# A nanobody against a DUF4158 domain, substitution by substitution

The surface covered by this nanobody is built from helices and adjoining loops, with hydrophobic side chains lying among polar and acidic ones. It belongs to a DUF4158 domain-containing protein from Paraburkholderia heleia.

Target sequence: MQAEADTHTPDRSHRLSIFTRQEIDDLYGLPRFSDEDRLTYFELDKPESRAIRARTVPIAVHVALQLGYFRAKRQFFDYELEAVQDDLQYIVLRGIVSP

Starting binder sequence: EVQLVESGGGLVQAGGSLRLSCAASGFTLSNYFTTWYRQAPGKEREWVAAIILPSITFYADSVKGRFTISRDNSKNTVYLQMNSLKPEDTAVYYCNVDKLGSIRRGYDYWGQGTQVTVSS

Computed backbone of the complex, before any changes:
């Protein structure tokens, strides 16, 4: 029983990290959405769509992105525009954000 | 030191063209949402055109097909090409930049504006 509960003790590798860099990024970093993920996480219901359309375009873009990221990872992210350009293009092309 | 400088305004006859420039120093425009606004005397400031990425631009209905927004990253400058100008386009035009993606807001910058006057 003892070995079962702690078979892979934290000290086995003599390292403090239990994740690779990629695994850490996958868990805690900005989401890397596939096309399927964008369909899931950027979908808005009618009240959400109305609230976003009442905003200026910069605010609407920011809110739509952050909502999708929060739905995926339960947090908001600081981001650079280049890092999110595919997500931006998706929300604009689907008419999620418009002037 | 951070600055936005608009230029290119002036007096032009209806049907004419002007190109406005919004030049940034002290920061890089490619990470910012850049918007042109305009304000005529006695009116509220209104949104005109915006650029997020070179391929992602937005226009107010009143200027679609006549105005074109673009960005030249090598010159750190956003342009507003205004064609087929009408007297109702007369206003002070302002460039605004906002760093999209910051959870902590408050990093927008405004220029001082450039006057555009379109005569009949």
């Amino acid at each position: 029983m003892q070995a079962e509960a702690d078979t892979h003790t934290p000290d086995r590798s003599h390292r403090l990290s239990i994740f690779t860099r990629q695994e850490i990024d996958d868990l805690y970093g900005l989401p890397r959405f596939s096309d399927e993920d964008r369909l899931t996480y950027f979908e808005l219901d009618k009240p959400e769509s109305r609230a976003i359309r009442a905003r200026t375009v910069p605010i609407a873009v920011h809110v739509a992105l952050q909502l999708g990221y929060f739905r995926a990872k339960r947090q908001f992210f600081d981001y650079e525009l280049e890092a999110v350009q595919d997500d931006l293009q998706y929300i604009v092309l689907r008419g999620i954000v418009s002037p | 030191e951070v600055q936005l400088v608009e230029s290119g305004g002036g007096l032009v006859q209806a049907g004419g063209s002007l190109r406005l420039s919004c030049a940034a120093s002290g920061f890089t425009l490619s990470n910012y949402f850049t918007t042109w606004y305009r304000q005529a005397p006695g009116k509220e400031r209104e949104w005109v055109a915006a650029i997020i990425l070179p391929s992602i631009t937005f226009y107010a209905d009143s200027v679609k097909g006549r105005f074109t927004i673009s960005r030249d990253n090598s010159k750190n400058t956003v342009y507003l090409q205004m064609n087929s100008l009408k007297p109702e386009d007369t206003a002070v035009y302002y460039c605004n930049v906002d760093k999209l993606g910051s959870i902590r807001r408050g990093y927008d910058y405004w220029g001082q504006g450039t006057q555009v006057t379109v005569s009949s």

All structures and binding effects described here came from computation rather than measurement. Residues are numbered sequentially along each chain, not by an antibody scheme, and CDR1, CDR2 and CDR3 are the binder's variable loops. Each design was made from, and compared with, the best one so far, called the working design. The starting binder had no reliably predicted position on the target.

## 1. Ala50Ser/Phe58Val

The complex formed with Ala50Ser/Phe58Val was likely tighter than with the starting binder. A defined pose emerged, in which CDR2's Ser50 grazed target Val57 and its Val58 packed against target Val92. Smaller, branched valine may have helped the loop settle against the helix, but neither substitution could be credited alone. This became the working design.

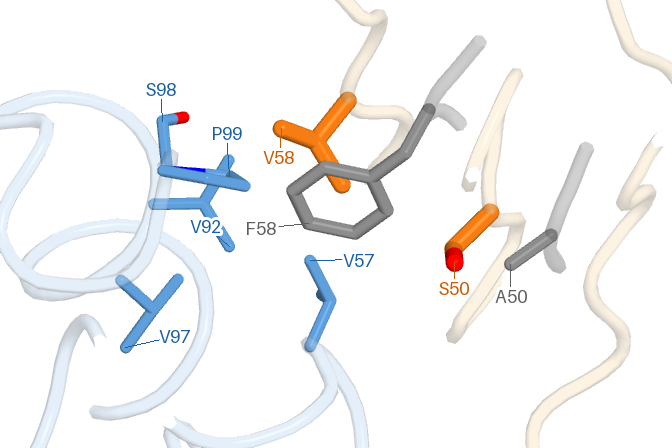
Ala50Ser/Phe58Val near target Val57 and Val92, with old side chains gray, new ones orange and target residues blue. In every panel, a dashed line is a polar contact in that particular model; the text goes by what most predictions agree on, which may be fewer bonds.

## 2. Phe33Val/Val58Phe

With Phe33Val/Val58Phe, binding held steady, per the model. In CDR1, Phe33 had covered target Pro58, Val61 and Leu81, whereas valine reached only Pro58. The restored Phe58 added target Val57 and Val97 to its Val92 contact. Binder Ile52 and Leu100 also gained packing while Ile56 lost some, so gains and losses may have cancelled. The pair was not kept.

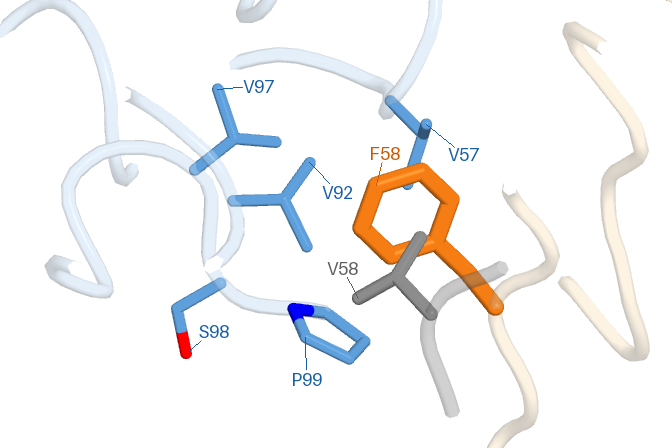
Val58Phe beside target Val57, Val92 and Val97.

## 3. Ser50Gln

Predicted binding after Ser50Gln deteriorated sharply. Serine had just brushed target Val57, and with glutamine no dependable pose remained. A long polar side chain probably could not be accommodated so close to this hydrophobic surface. Ser50 stayed.

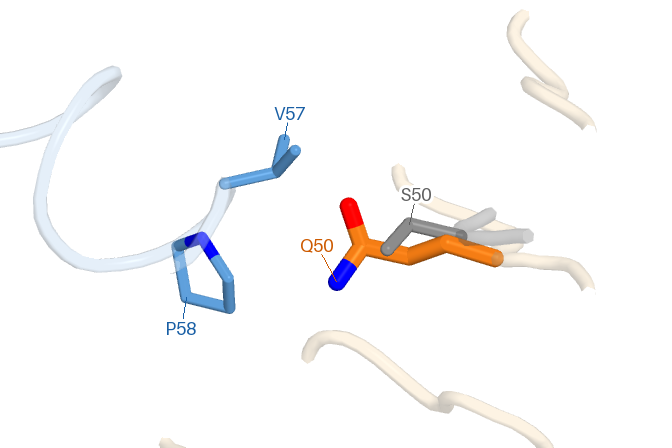
Ser50Gln near target Val57 and Pro58.

## 4. Asp98His

Introducing Asp98His greatly increased the predicted affinity. In CDR3, aspartate had made only glancing contact with target Pro58, while histidine packed on both Pro58 and Ile59. A largely neutral ring plausibly suited these nonpolar residues better than a carboxylate, which is costly to strip of water. Binder Ser55 also gained a hydrogen bond to target Gln85. His98 joined the working design.

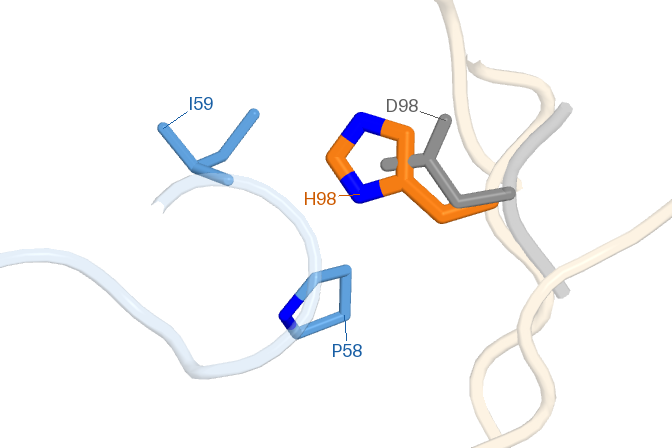
Asp98His beside target Pro58 and Ile59.

## 5. Gly101Ala

Under Gly101Ala, the modelled interaction was essentially undisturbed. Both residues formed a backbone-to-backbone hydrogen bond with target Tyr79, and alanine's methyl group added packing there. Elsewhere, binder Ile52 lost target Leu88 and the Ser55 hydrogen bond disappeared, perhaps offsetting that gain. Glycine was retained.

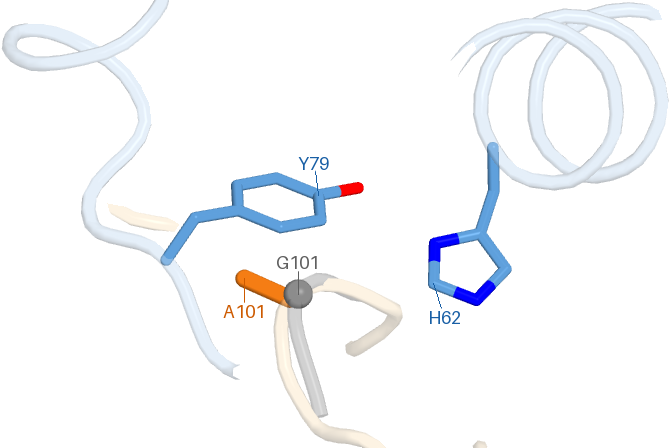
Gly101Ala near target His62 and Tyr79.

## 6. Leu53His/Ser102Asn

The binder bearing Leu53His/Ser102Asn was predicted to underperform the working design. Leu53 in CDR2 had lain across target Leu81, Glu82 and Gln85, but histidine kept only Gln85. Binder Ser55 lost its hydrogen bond, and Ile56 lost target Leu88. Asn102, like serine, merely skimmed target His62 and Asp78, making reduced CDR2 packing the likelier cause. Neither substitution was kept.

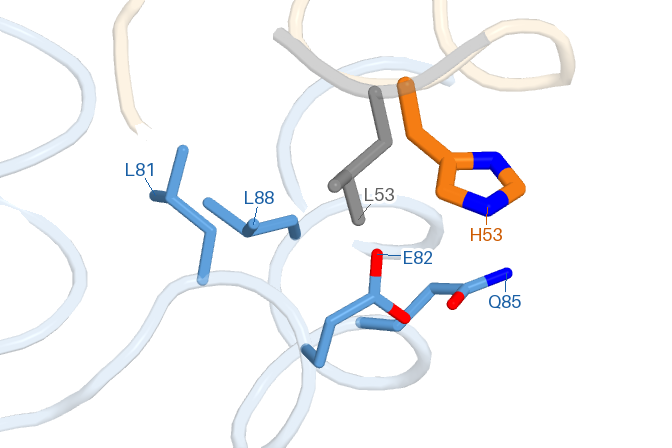
Leu53His beside target Leu81, Glu82 and Gln85.

## 7. Leu100Thr/Arg105Gly

The complex formed with Leu100Thr/Arg105Gly was likely tighter than with the working design. Leu100 had packed on target Pro58 and His62, whereas threonine hydrogen-bonded to His62, offering that ring a polar partner. Position 105 made no lasting target contact as either residue, though glycine could have altered the shape of CDR3, so the credit remained shared. The Ser55 hydrogen bond was lost, suggesting it was dispensable. Both substitutions were carried forward.

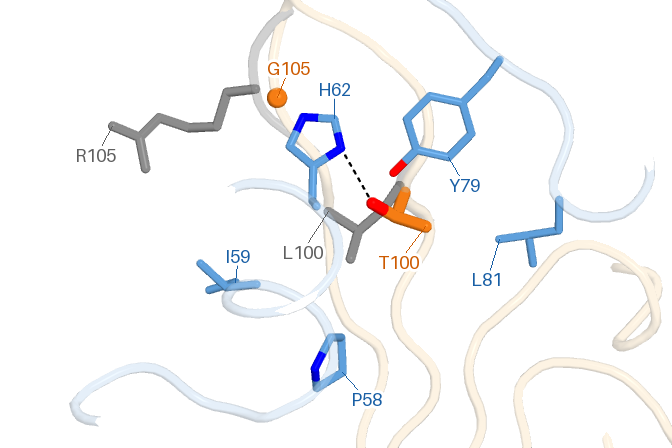
Leu100Thr/Arg105Gly, with target Pro58, His62 and Leu81.

## 8. Phe33Ile

With Phe33Ile, binding rose, per the model. Isoleucine kept phenylalanine's contacts with target Pro58 and Val61 but gave up Leu81. Binder Thr100 now packed on Leu81, and Ser50 settled against target Val57. Removing the bulky ring may have let these neighbours sit closer. Ile33 entered the working design.

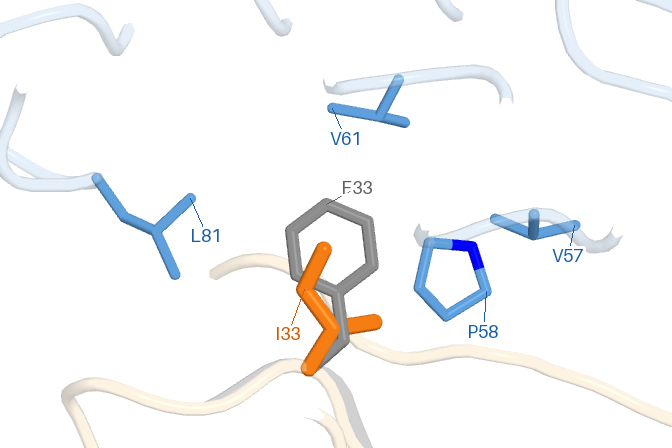
Phe33Ile among target Pro58, Val61 and Leu81.

## 9. His98Asp/Thr100Leu

Predicted binding after His98Asp/Thr100Leu, a double reversion, deteriorated. Aspartate still packed on target Pro58, as histidine had, but returned a charge to that nonpolar spot. Leucine exchanged threonine's His62 hydrogen bond and Leu81 contact for packing on target Pro58 and His62. The result agreed with designs 4 and 7 without separating the two effects, and the reversions were discarded.

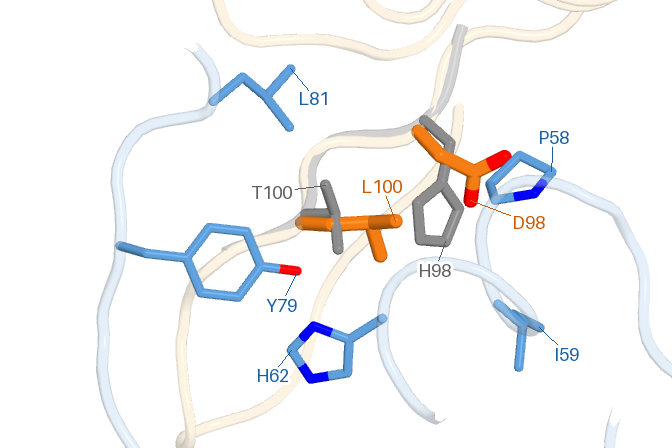
His98Asp/Thr100Leu near target Pro58, His62 and Leu81.

## 10. Ser102Asn

Introducing Ser102Asn left the predicted affinity about unchanged. Either residue only brushed target His62 and Asp78, and new packing of binder Ile33 on target Leu81 and Ile103 on Asp78 brought no clear benefit. Though tested in a later background, this pointed to Leu53His as the problem in design 6. Serine stayed.

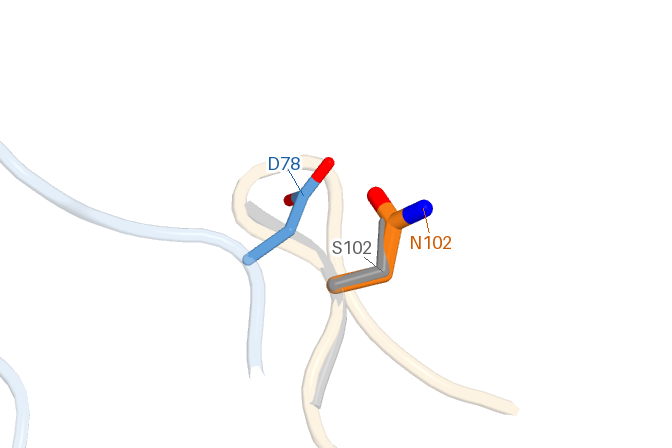
Ser102Asn beside target Asp78.

## 11. Ser102Lys

Under Ser102Lys, the computed interaction was much as before. Where serine had made slight contact, lysine packed on target Asp78 and hydrogen-bonded through its backbone to His62. A positive charge might seem suited to an acidic neighbour, but exposure to water may have weakened any attraction. Lysine was not adopted.

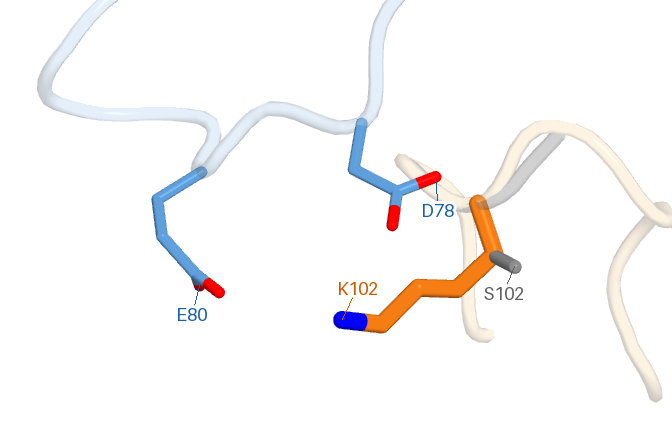
Ser102Lys near target Asp78 and Glu80.

## 12. Tyr32Phe/Leu53Tyr

The binder bearing Tyr32Phe/Leu53Tyr performed like the working design in the model. Position 32 grazed target Leu81 with or without its hydroxyl. Tyr53 kept leucine's packing on target Glu82, replaced the Gln85 packing with a backbone hydrogen bond and lost Leu81, to which binder Ile52 shifted from Leu88. This compensation may explain why tyrosine was tolerated where histidine apparently was not. The working design stood.

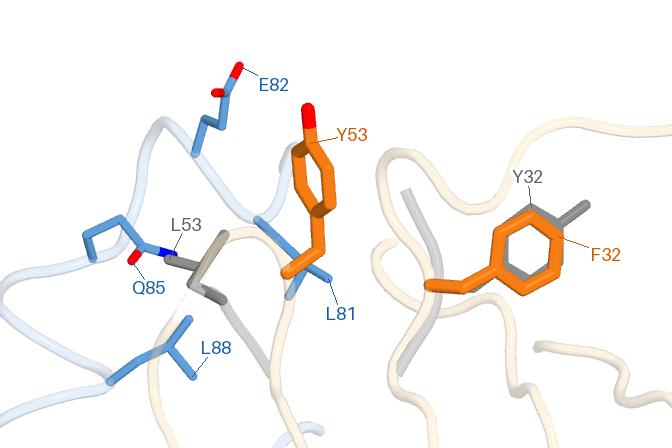
Tyr32Phe/Leu53Tyr near target Leu81, Glu82 and Gln85.

## 13. Thr100Ile

The complex formed with Thr100Ile was likely no different in strength from that of the working design. Isoleucine lost the hydrogen bond to target His62 but packed on Pro58, Val61, His62 and Leu81. Broader packing apparently made up for the bond. Threonine and isoleucine both branch next to the backbone, unlike leucine, so shape may have mattered here. Thr100 remained.

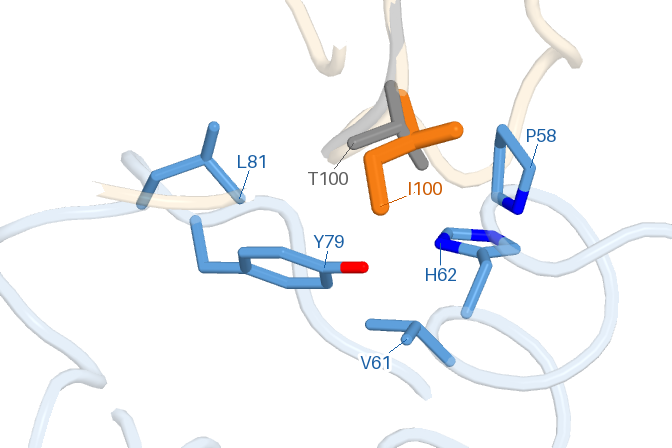
Thr100Ile among target Pro58, Val61, His62 and Leu81.

## 14. Asn31Pro/Ile33Val

With Asn31Pro/Ile33Val, predicted binding held steady. Asn31 had skimmed target Glu80 and Leu81, and proline skimmed only Leu81. The shorter Val33 kept target Pro58 but lost Val61, while binder Thr100 lost Leu81. The contacts did not explain why these losses cost so little. The pair was set aside.

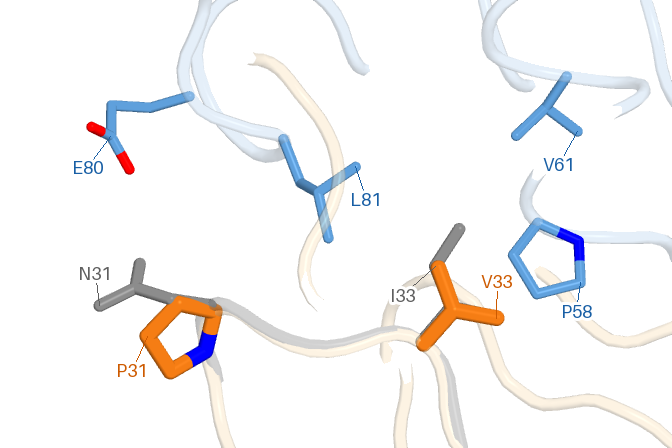
Asn31Pro/Ile33Val near target Pro58, Val61, Glu80 and Leu81.

## 15. Asn31Ala/Ile52Leu

Predicted binding after Asn31Ala/Ile52Leu remained comparable. Ala31 retained only a light touch on target Leu81. Leu52 kept isoleucine's contact with target Leu88 and added Val61, while binder Ile33 reached Leu81 and Leu53 reached Leu88. Exchanging similar hydrophobic residues may simply have rearranged already adequate packing. Neither was adopted.

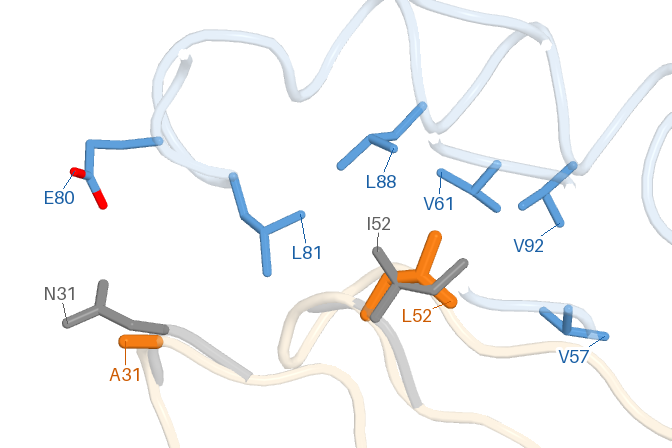
Asn31Ala/Ile52Leu near target Val61, Leu81 and Leu88.

## 16. Ser30Ala/Ile103Leu

Introducing Ser30Ala/Ile103Leu left the modelled affinity much the same. Position 30 had no persistent target contact before or after. Leu103, like isoleucine, packed on target Phe76 and Phe77 and hydrogen-bonded through its backbone to Asp78. It added packing on Asp78, while binder Thr100 lost target Leu81. Either aliphatic side chain seemed to suit the aromatic pair, and the working design was retained.

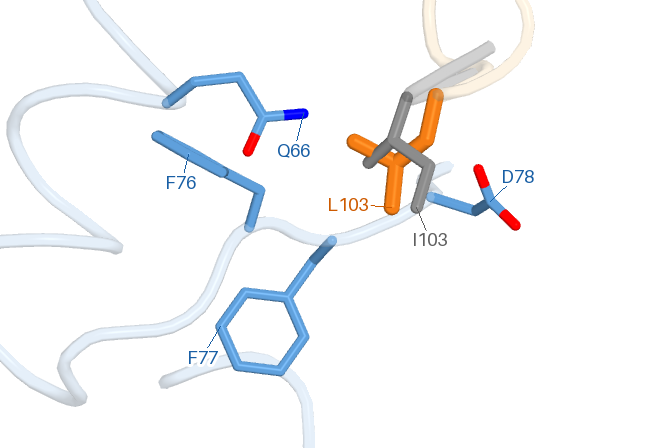
Ile103Leu beside target Phe76, Phe77 and Asp78.

## 17. Asn31Lys/Ser102Arg

Under Asn31Lys/Ser102Arg, the predicted interaction was undisturbed. Lys31 added target Glu82 to asparagine's faint contacts with Glu80 and Leu81. Arg102 traded serine's light contacts for a backbone hydrogen bond to target His62. Neither formed a salt bridge, which may be why extra positive charge near this acidic stretch achieved little. Both were left out.

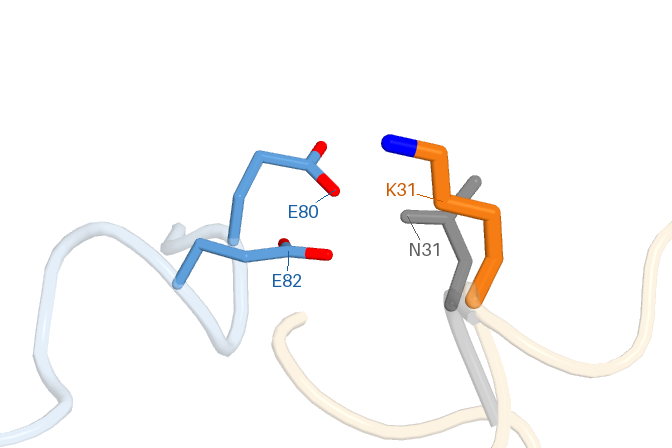
Asn31Lys near target Glu80 and Glu82.

## 18. Val58Ile

The binder bearing Val58Ile was predicted to perform like the working design. Both residues packed on target Val92, so the extra carbon found no new partner, and binder Thr100 lost its contact with target Leu81. Valine was kept.

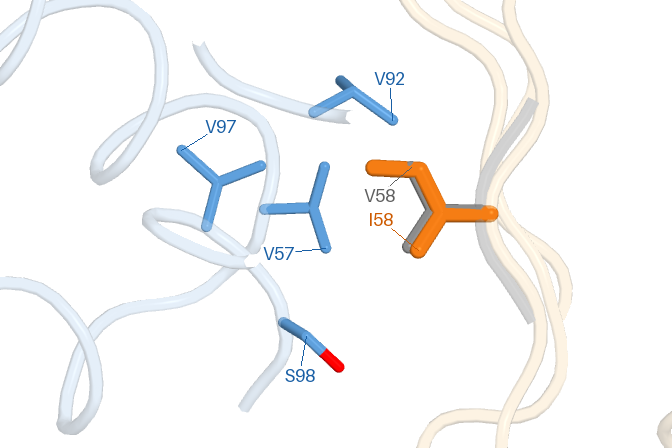
Val58Ile near target Val57 and Val92.

## What this target wants from a binder

The best overall was design 8, carrying Phe33Ile/Ala50Ser/Phe58Val/Asp98His/Leu100Thr/Arg105Gly. It had a confidently modelled interface and was predicted to bind far better than the start.

Final binder sequence: EVQLVESGGGLVQAGGSLRLSCAASGFTLSNYITTWYRQAPGKEREWVASIILPSITVYADSVKGRFTISRDNSKNTVYLQMNSLKPEDTAVYYCNVHKTGSIRGGYDYWGQGTQVTVSS

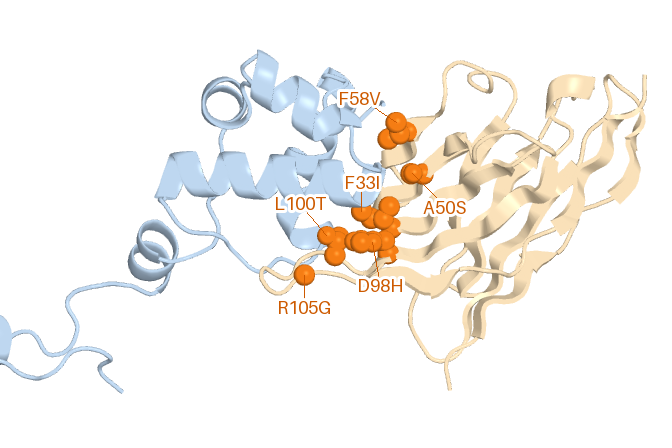
The final complex, with the target pale blue, the binder pale orange and side chains that differ from the start as orange spheres.

The predictions favored compact, uncharged side chains around target Val57, Pro58 and Val61. On the binder, this meant isoleucine over phenylalanine at 33, a small serine at 50 and histidine over aspartate at 98. Framework Trp47 also packed on target Val57 and Pro99.

Along the target helix from Leu81 to Val92, they favored hydrophobic cover from binder Ile52, Leu53, Ile56 and Val58, with some freedom of shape. In CDR3, threonine or isoleucine served at 100 beside target His62 and Leu81, and isoleucine or leucine at 103 against target Phe76 and Phe77. The backbones of binder Gly101 and Ile103 hydrogen-bonded to target Tyr79 and Asp78, respectively.

The predictions argued against glutamine at binder position 50, aspartate at 98 and probably histidine at 53. Changes at 30, 31, 32 and 102, including added positive charge at 31 and 102, brought no clear predicted gain, and extra contacts alone were no guarantee of one.